# Mutating an antibody Fv against TruD

The target is tRNA pseudouridine(13) synthase TruD from Gammaproteobacteria.

Target sequence: KAKPEHFKVVEELGYDFSGSGEQVMIRIRKTGENTSFVANELAKACGVKSKDVSWAGLKDRHAVTEHWLSVHMPQGKFPNLSLFLAQYPSIEVLAMQRHNKKLRPGDLRGNRFEVVLSEVTDVDDVLRRLAVVAQQGVPNY

Starting Fv, numbered sequentially along each chain: VH: QVQLVQSGAEVKKPGESVKVSCKASGYIFIFSDMHWVRQAPGQGLEWMGWIAVGNDKTQYNEKFKGRVTITADKSTSTAYMELSSLRSEDTAVYYCARLGPKYAYWGQGTTVTVSS VL: DIQMTQSPSSLSASVGDRVTITCKASQNIAILLAWYQQKPGKAPKLLISSAAVLASGVPSRFSGSGSGTDFTLTISSLQPEDFATYFCQQYFSNRYTFGQGTKVEIK

Predicted starting complex, target first:
């Protein structure tokens, strides 16, 4: 059975952020975590409501995923996530930027998949996981 | 266990080039970026650039842009840093490093001495 | 590029002292800052990432704080193995930069 660390999904939005605005764009890497769970915990850490955190697509919890979350924070500062990150060792923050629009479902160009196949002992499981990712994260145009 | 093993020390003359290798093991090479950092004798750390091994994209410190080339060979899990038009101030220990927000793995360092 | 300025450049301290090292970024880098320890002849070792998150295996006497432009590394009770050079490093931009280093020497 493939392990999360053998399957990586990298979200590509296909556009640059404006550099200003009320949205804080946070790039996360997570291993074995559900996107909506991470979003809810991030909202608490930022002192905002869950509805203030958005994403472009769900990511497979059985993978290493890198993707963006947008957090509505009209104040002029980036959130201090140090305690949140200490609490959740499976979550890393890779980048933060500001932007003038929140993420909405389907706001991605696509996903890049990186998979270790040389150690796959269950090909059907790998294919099943790729199919789940395709349903959750790949835009239709 | 993550290991980064670098090629041996080099002695070069000004104007020559040096190519340092960094063989990676213990992790999935294409999932991480590889960084190169140098340290001149008695000096601090100086970031030279990185390569995103999965897609071969690179970013360089502007100071070295035009003289440095960072590449990776996915089939051998080996990264390379080539520095051309060497000068005496390029004498340093050169490190490859796998850097992330929660981990850092460094090669043992490669001493490059540039003298006439 | 983002400049990282450390203070002091060097300091002398005794075992058991509380040591504080500061790092100032030339622009807001949120919490995307790491601290490294380096002993002579060795590669750097990661101590702290995300301004305040201790790396695995790092003793709890090390702590980090700060956000934005001003960051602090604190060693609450200096031990003999802590005499080293310390570097901050930003990873906010895709062009990393290090501070110039702070050498902690035995008094």
């Amino acid at each position: 059975k493939a392990k999360p660390e053998h399957f990586k999904v990298v979200e590509e939005l296909g556009y640059d952020f404006s550099g200003s605005g009320e949205q804080v764009m946070i790039r996360i890497r997570k291993t074995g975590e559900n996107t909506s769970f991470v979003a809810n915990e991030l909202a608490k850490a930022c002192g905002v409501k869950s509805k203030d955190v958005s994403w472009a697509g769900l990511k497979d919890r059985h993978a290493v995923t890198e993707h963006w979350l947008s957090v509505h924070m009209p104040q002029g500062k980036f959130p201090n996530l140090s305690l949140f990150l200490a609490q959740y060792p499976s979550i890393e923050v890779l980048a933060m930027q500001r932007h003038n629009k929140k993420l909405r479902p389907g706001d991605l160009r696509g996903n890049r998949f990186e998979v270790v196949l040389s150690e796959v002992t269950d090909v059907d499981d790998v294919l099943r996981r790729l199919a789940v990712v395709a349903q959750q994260g790949v835009p239709n145009y | 266990q993550v290991q980064l093993v670098q090629s041996g020390a080099e002695v070069k003359k000004p104007g020559e080039s040096v190519k340092v290798s960094c063989k990676a093991s213990g992790y999935i090479f294409i999932f991480s970026d590889m960084h190169w950092v140098r340290q001149a004798p008695g000096q601090g750390l100086e970031w030279m650039g990185w390569i995103a091994v999965g897609n071969d994209k690179t970013q360089y410190n502007e100071k070295f842009k035009g003289r440095v080339t960072i590449t990776a060979d996915k089939s051998t899990s080996t990264a390379y840093m080539e520095l051309s038009s060497l000068r005496s101030e390029d004498t340093a220990v050169y490190y490859c490093a796998r850097l992330g927000p929660k981990y850092a793995y460094w090669g043992q360092g490669t001493t490059v001495t540039v003298s006439s | 590029d983002i400049q990282m300025t450390q203070s002091p450049s060097s300091l002398s301290a005794s075992v058991g002292d509380r040591v504080t090292i500061t790092c100032k970024a030339s622009q807001n880098i949120a919490i995307l800052l790491a601290w490294y320890q380096q002993k002579p002849g060795k590669a750097p070792k990661l101590l702290i990432s995300s301004a305040a998150v201790l790396a695995s295996g790092v003793p709890s006497r090390f702590s980090g704080s700060g956000s934005g432009t001003d960051f602090t590394l604190t060693i609450s009770s200096l031990q003999p193995e802590d005499f080293a050079t310390y570097f901050c490093q930003q990873y906010f931009s895709n062009r990393y930069t290090f501070g110039q280093g702070t050498k902690v020497e035995i008094k």

All structures and binding effects here are computed predictions, not measurements.

## VH F31Y + VH N55Y

In the starting Fv, our first reference, VH Phe31 (CDR-H1) lies against target Glu5, His6, Phe7, Lys8, Glu114 and Val116, with a backbone hydrogen bond to Lys8. VH Asn55 (CDR-H2) grazes target Arg112.

The mutant is predicted to be a much weaker binder. It has no reliable bound structure, so contacts cannot tell us which tyrosine is responsible.

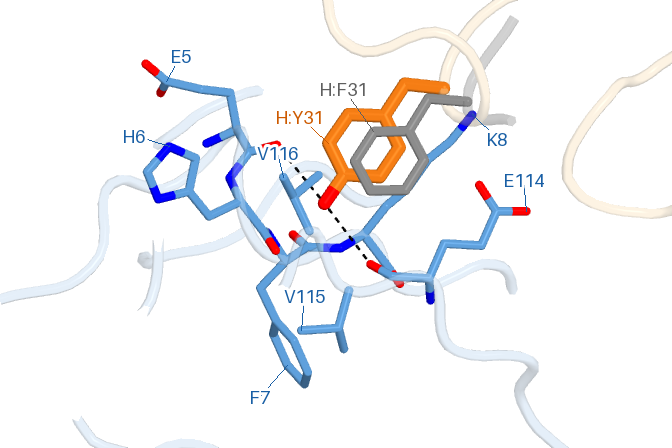
VH F31Y, old side chain gray and new orange, with target residues including His6, Phe7, Lys8 and Glu114 in blue. Each close-up shows one of several predicted models, with close polar atoms joined by dashes; the text counts only contacts that most of the models share.

## VL L32I + VL V53I

VL Leu32 (CDR-L1) rests on target Ala95, and VL Val53 (CDR-L2) on the helical target residues Ser82 and Ala86.

With isoleucine at both positions, affinity will probably fall sharply. No dependable binding mode emerges. Both mutations keep the hydrophobic character, so shape may be the problem.

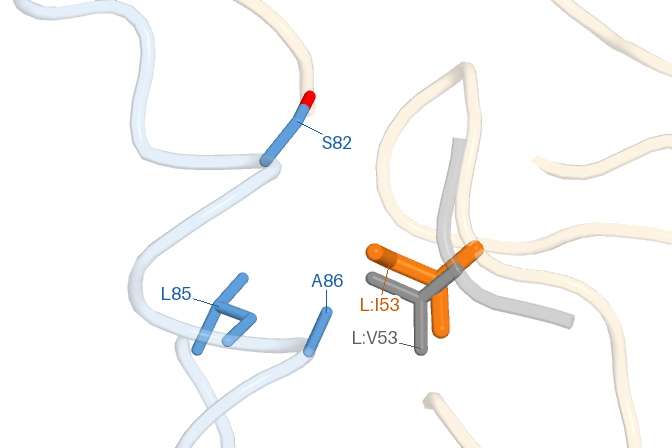
VL V53I beside target Ser82, Leu85 and Ala86.

## VH N55L + VL Y91V

VH Asn55 only brushes target Arg112, and VL Tyr91 (CDR-L3) makes similarly light contact with target Val93 and Leu94.

The takeaway is that predicted binding deteriorates badly. VH Leu55 leans on Arg112, while VL Val91 keeps no consistent contact. Valine may be too short to reach the target strand, and leucine cannot complement arginine's charge.

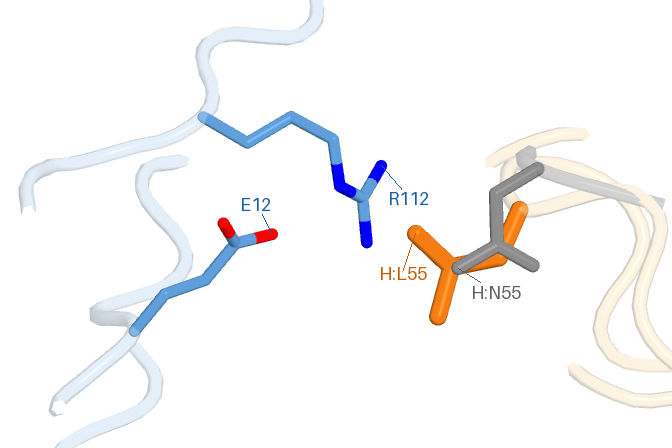
VH N55L with target Glu12 and Arg112.

## VH A52V + VL Y91W

VH Ala52 (CDR-H2) has no lasting target contact, and VL Tyr91 skims target Val93 and Leu94.

This pair makes the Fv bind better in the prediction, and it becomes the reference. VL Trp91 hydrogen-bonds to the Val93 backbone, while VH Val52 just reaches target Arg112. An indole NH suits an exposed backbone carbonyl, making tryptophan the likelier contributor, though neither mutation is tested alone.

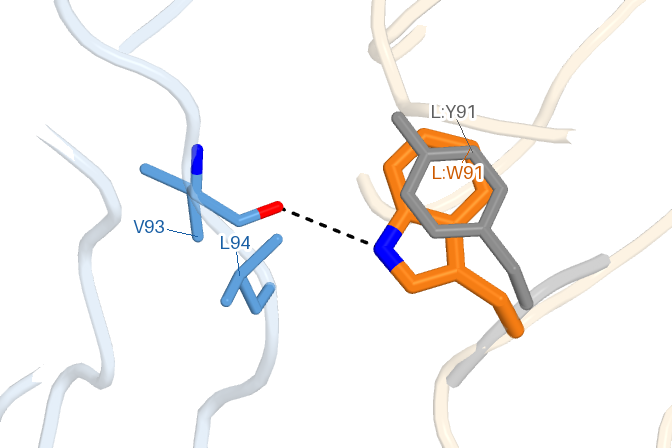
VL Y91W beside target Val93 and Leu94.

## VH F31I + VL A30T

VH Phe31 covers target His6, Phe7, Lys8, Glu114 and Val116. VL Ala30 (CDR-L1) sits against Phe78 in a target loop.

Built from the new reference, this mutant is computed to be far weaker and cannot be placed confidently on the target. Beta-branched side chains may be poor substitutes for a flat ring or a small methyl group, but no contacts confirm that.

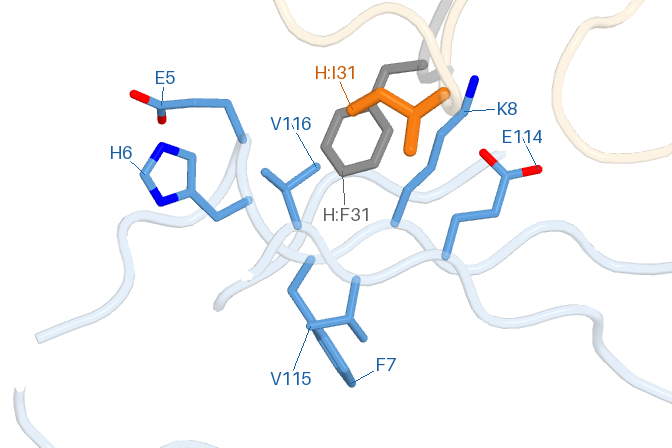
VH F31I among target His6, Phe7, Lys8, Glu114 and Val116.

## VH N55D

In the current reference, VH Asn55 lies against target Arg112.

With aspartate here, affinity is expected to increase, and the mutation is carried forward. VH Asp55 keeps the packing and adds a salt bridge to Arg112. Since size hardly changes, charge pairing is the likely cause, apparently outweighing repulsion from nearby target Glu12.

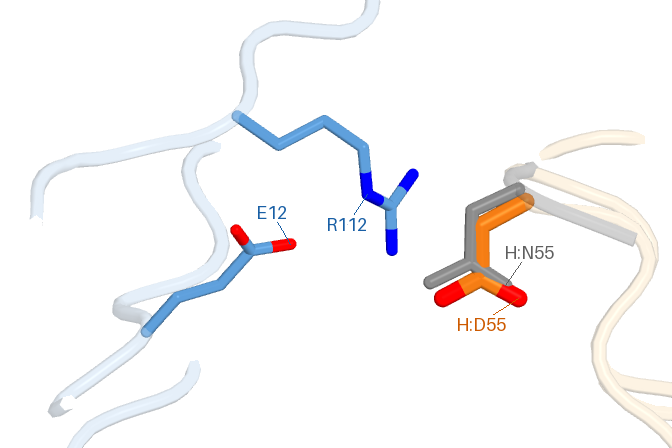
VH N55D with target Arg112 and Glu12.

## VL L32I + VL A51S

VL Leu32 contacts target Ala95, while VL Ala51 (CDR-L2) grazes target Ser82.

In short, modelled binding deteriorates steeply. VL Ile32 gives up Ala95 for faint contact with target Val93 and Met96, VL Ser51 gains nothing, and VL Trp91 loses its hydrogen bond. Both mutants containing VL L32I fare very poorly, which suggests that branching near the backbone fits badly here, although each has a second mutation.

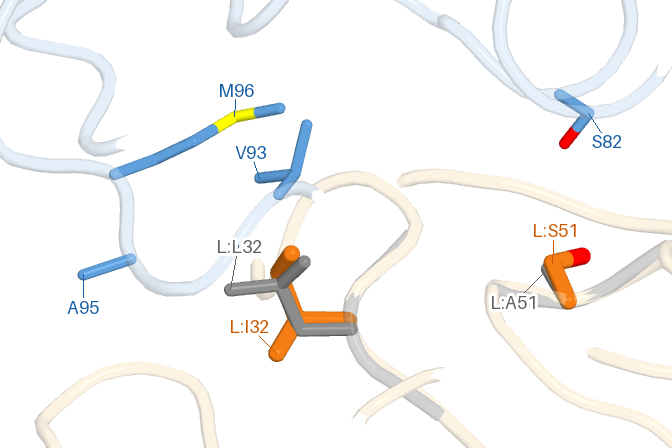
VL L32I + VL A51S with target Ser82, Val93, Ala95 and Met96.

## VL F92G

VL Phe92 (CDR-L3) packs against target Phe78.

Glycine is predicted to make the Fv bind worse. The position loses its hold on the target, and a new contact between VL Ile31 and target Met96 does not make up for it. The aromatic packing probably matters, and glycine may also loosen the loop.

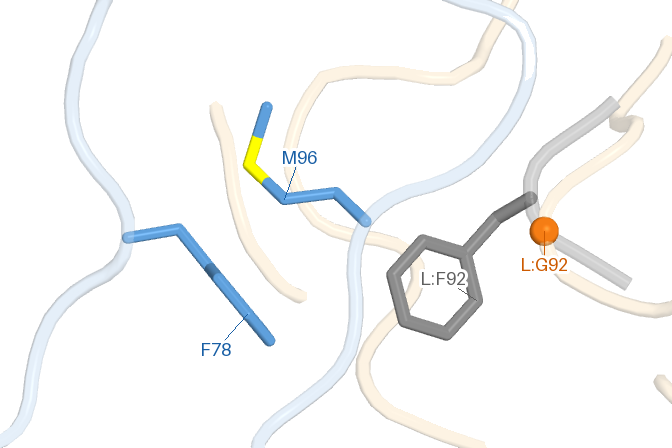
VL F92G near target Phe78 and Met96.

## VH V52Q + VL W91M

VH Val52 brushes target Arg112, and VL Trp91 hydrogen-bonds to the backbone of target Val93.

Against the reference, this is by far the weaker predicted binder. VH Gln52 remains peripheral, VL Met91 only skims target Leu94, and VL Val53 leaves target Ala86. Methionine cannot donate the indole's hydrogen bond, which plausibly explains much of the loss.

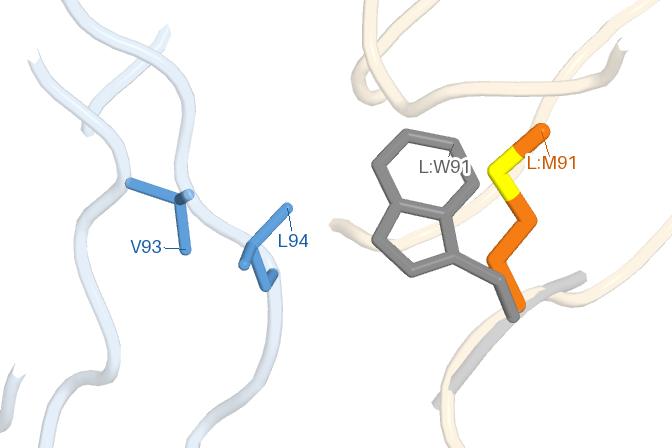
VL W91M beside target Val93 and Leu94.

## VH F31Y + VL A51L

VH Phe31 occupies its patch around target Phe7 and Glu114, and VL Ala51 lightly touches target Ser82.

Given these mutations, affinity will probably decrease. VH Tyr31 hydrogen-bonds to the target backbone at Glu5 through Lys8 and at Glu114, but loses target Val116. VL Leu51 merely grazes target Asn80 and Ser82. The VL Trp91 hydrogen bond disappears, as does VL Val53's contact with target Ala86, so the new bonds may come at the expense of fit elsewhere.

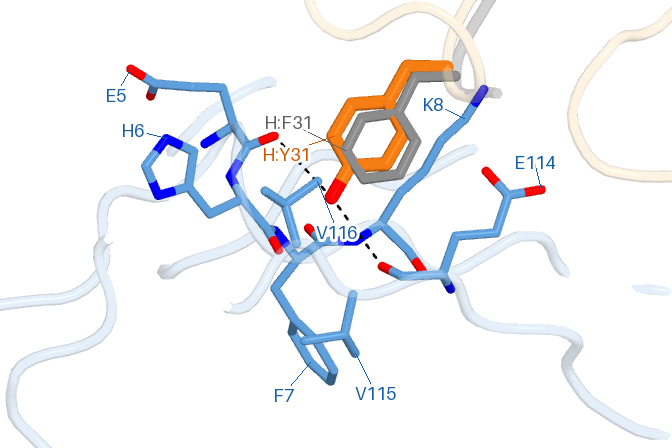
VH F31Y with target Glu5 through Lys8 and Glu114 through Val116.

## VH G100S + VH K102R

Both positions lie in CDR-H3. VH Gly100 just reaches target Glu92, and VH Lys102 rests against it.

The upshot is that predicted binding improves, giving a new reference. VH Ser100 hydrogen-bonds to Glu92. VH Arg102 bonds to the backbone of target Leu85, Tyr88, Pro89 and Ile91, and packs against Leu85, Pro89 and Glu92, although VL Val53 loses target Ala86.

Lysine makes three of those backbone bonds in the starting Fv, but arginine's broad guanidinium may better engage the carbonyls where the target helix ends. Either mutation could supply the gain.

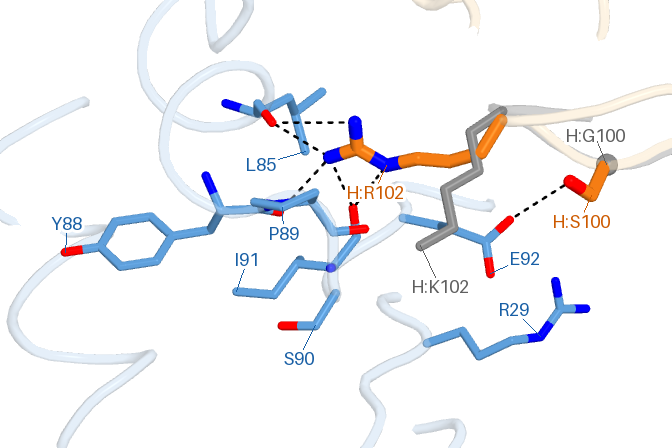
VH G100S + VH K102R with target Leu85, Tyr88, Pro89, Ile91 and Glu92.

## VH I28L + VH S100L

VH Ile28 (CDR-H1) touches target His6 and Val116, while VH Ser100 bonds to target Glu92.

The two leucines make the Fv bind worse in the computation. VH Leu28 keeps only Val116, and VH Leu100 trades the hydrogen bond for glancing contact with target Arg29 and Glu92. VL Trp91 now packs against target Val93 and Leu94 without its hydrogen bond. Lost polar contacts and a greasy side chain beside charged residues are plausible causes.

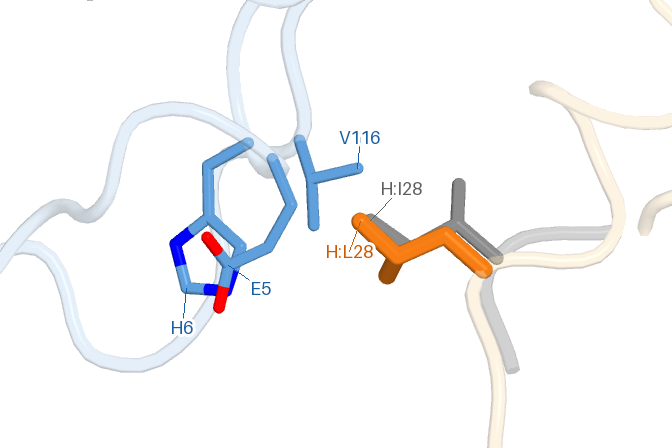
VH I28L near target Glu5, His6 and Val116.

## VH G54A + VL A52T

VH Gly54 (CDR-H2) skims target Arg112 and Glu114, and VL Ala52 (CDR-L2) skims target Ser82.

This mutant is modelled as a weaker binder than the reference. VH Ala54 packs against Glu114, VL Thr52 contacts and hydrogen-bonds to Ser82, and VL Phe92 picks up target Met96. However, VH Asp55 loses its packing with Arg112, and VH Arg102 its packing with target Leu85. The added bulk may disturb more valuable contacts than it creates.

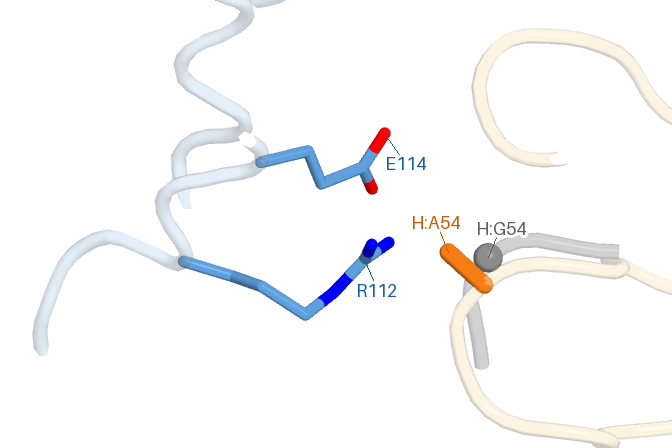
VH G54A beside target Arg112 and Glu114.

## VH S100G + VL I31F

VH Ser100 hydrogen-bonds to target Glu92, and VL Ile31 (CDR-L1) lies on the target loop at Asn80 and Leu81.

With this pair, affinity is expected to drop. VL Phe31 spreads over target Pro79, Asn80, Leu81, Leu85, Val93 and Met96, while VH Gly100 has no stable contact. The lost serine bond may outweigh the extra packing, or the ring may crowd the site.

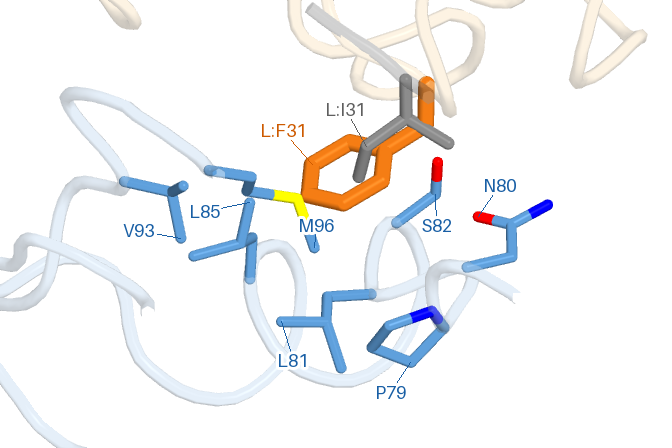
VL I31F among target Pro79, Asn80, Leu81, Leu85, Val93 and Met96.

## The resulting Fv and what TruD wants

The best design carries VH A52V + VH N55D + VH G100S + VH K102R + VL Y91W, and is predicted to bind far better than the starting Fv.

Final sequence: VH: QVQLVQSGAEVKKPGESVKVSCKASGYIFIFSDMHWVRQAPGQGLEWMGWIVVGDDKTQYNEKFKGRVTITADKSTSTAYMELSSLRSEDTAVYYCARLSPRYAYWGQGTTVTVSS VL: DIQMTQSPSSLSASVGDRVTITCKASQNIAILLAWYQQKPGKAPKLLISSAAVLASGVPSRFSGSGSGTDFTLTISSLQPEDFATYFCQQWFSNRYTFGQGTKVEIK

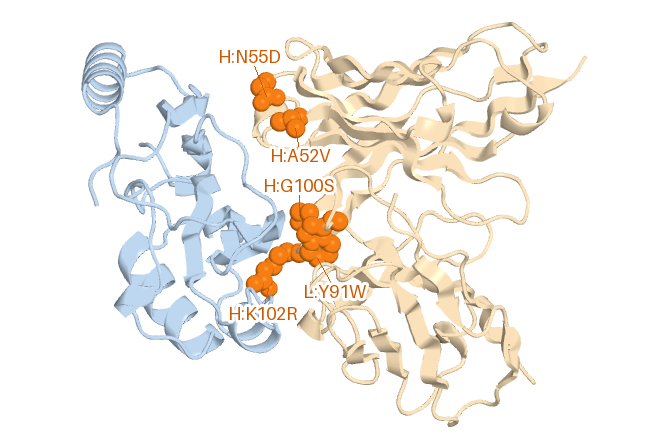
The final complex, with the target pale blue, the Fv pale orange and the mutated side chains as orange spheres.

The predictions favor polar groups matched to specific partners. The clearest case is aspartate at VH 55, facing target Arg112. Paired mutations also support tryptophan at VL 91 for the target Val93 backbone, serine at VH 100 for target Glu92, and arginine at VH 102 for the target backbone between Leu85 and Ile91.

They also favor keeping the original hydrophobic contacts: VH Ile28 and VH Phe31 around target His6 and Val116, VL Leu32 on target Ala95, and VL Ala30 and VL Phe92 on target Phe78. They argue against removing the rings at VL 91 and VL 92 and, less cleanly, against replacing VH Phe31, putting isoleucine at VL 32 or enlarging CDR-L2 residues. Extra contacts tend not to raise predicted affinity when they cost established ones such as the VL Trp91 or VH Ser100 hydrogen bonds.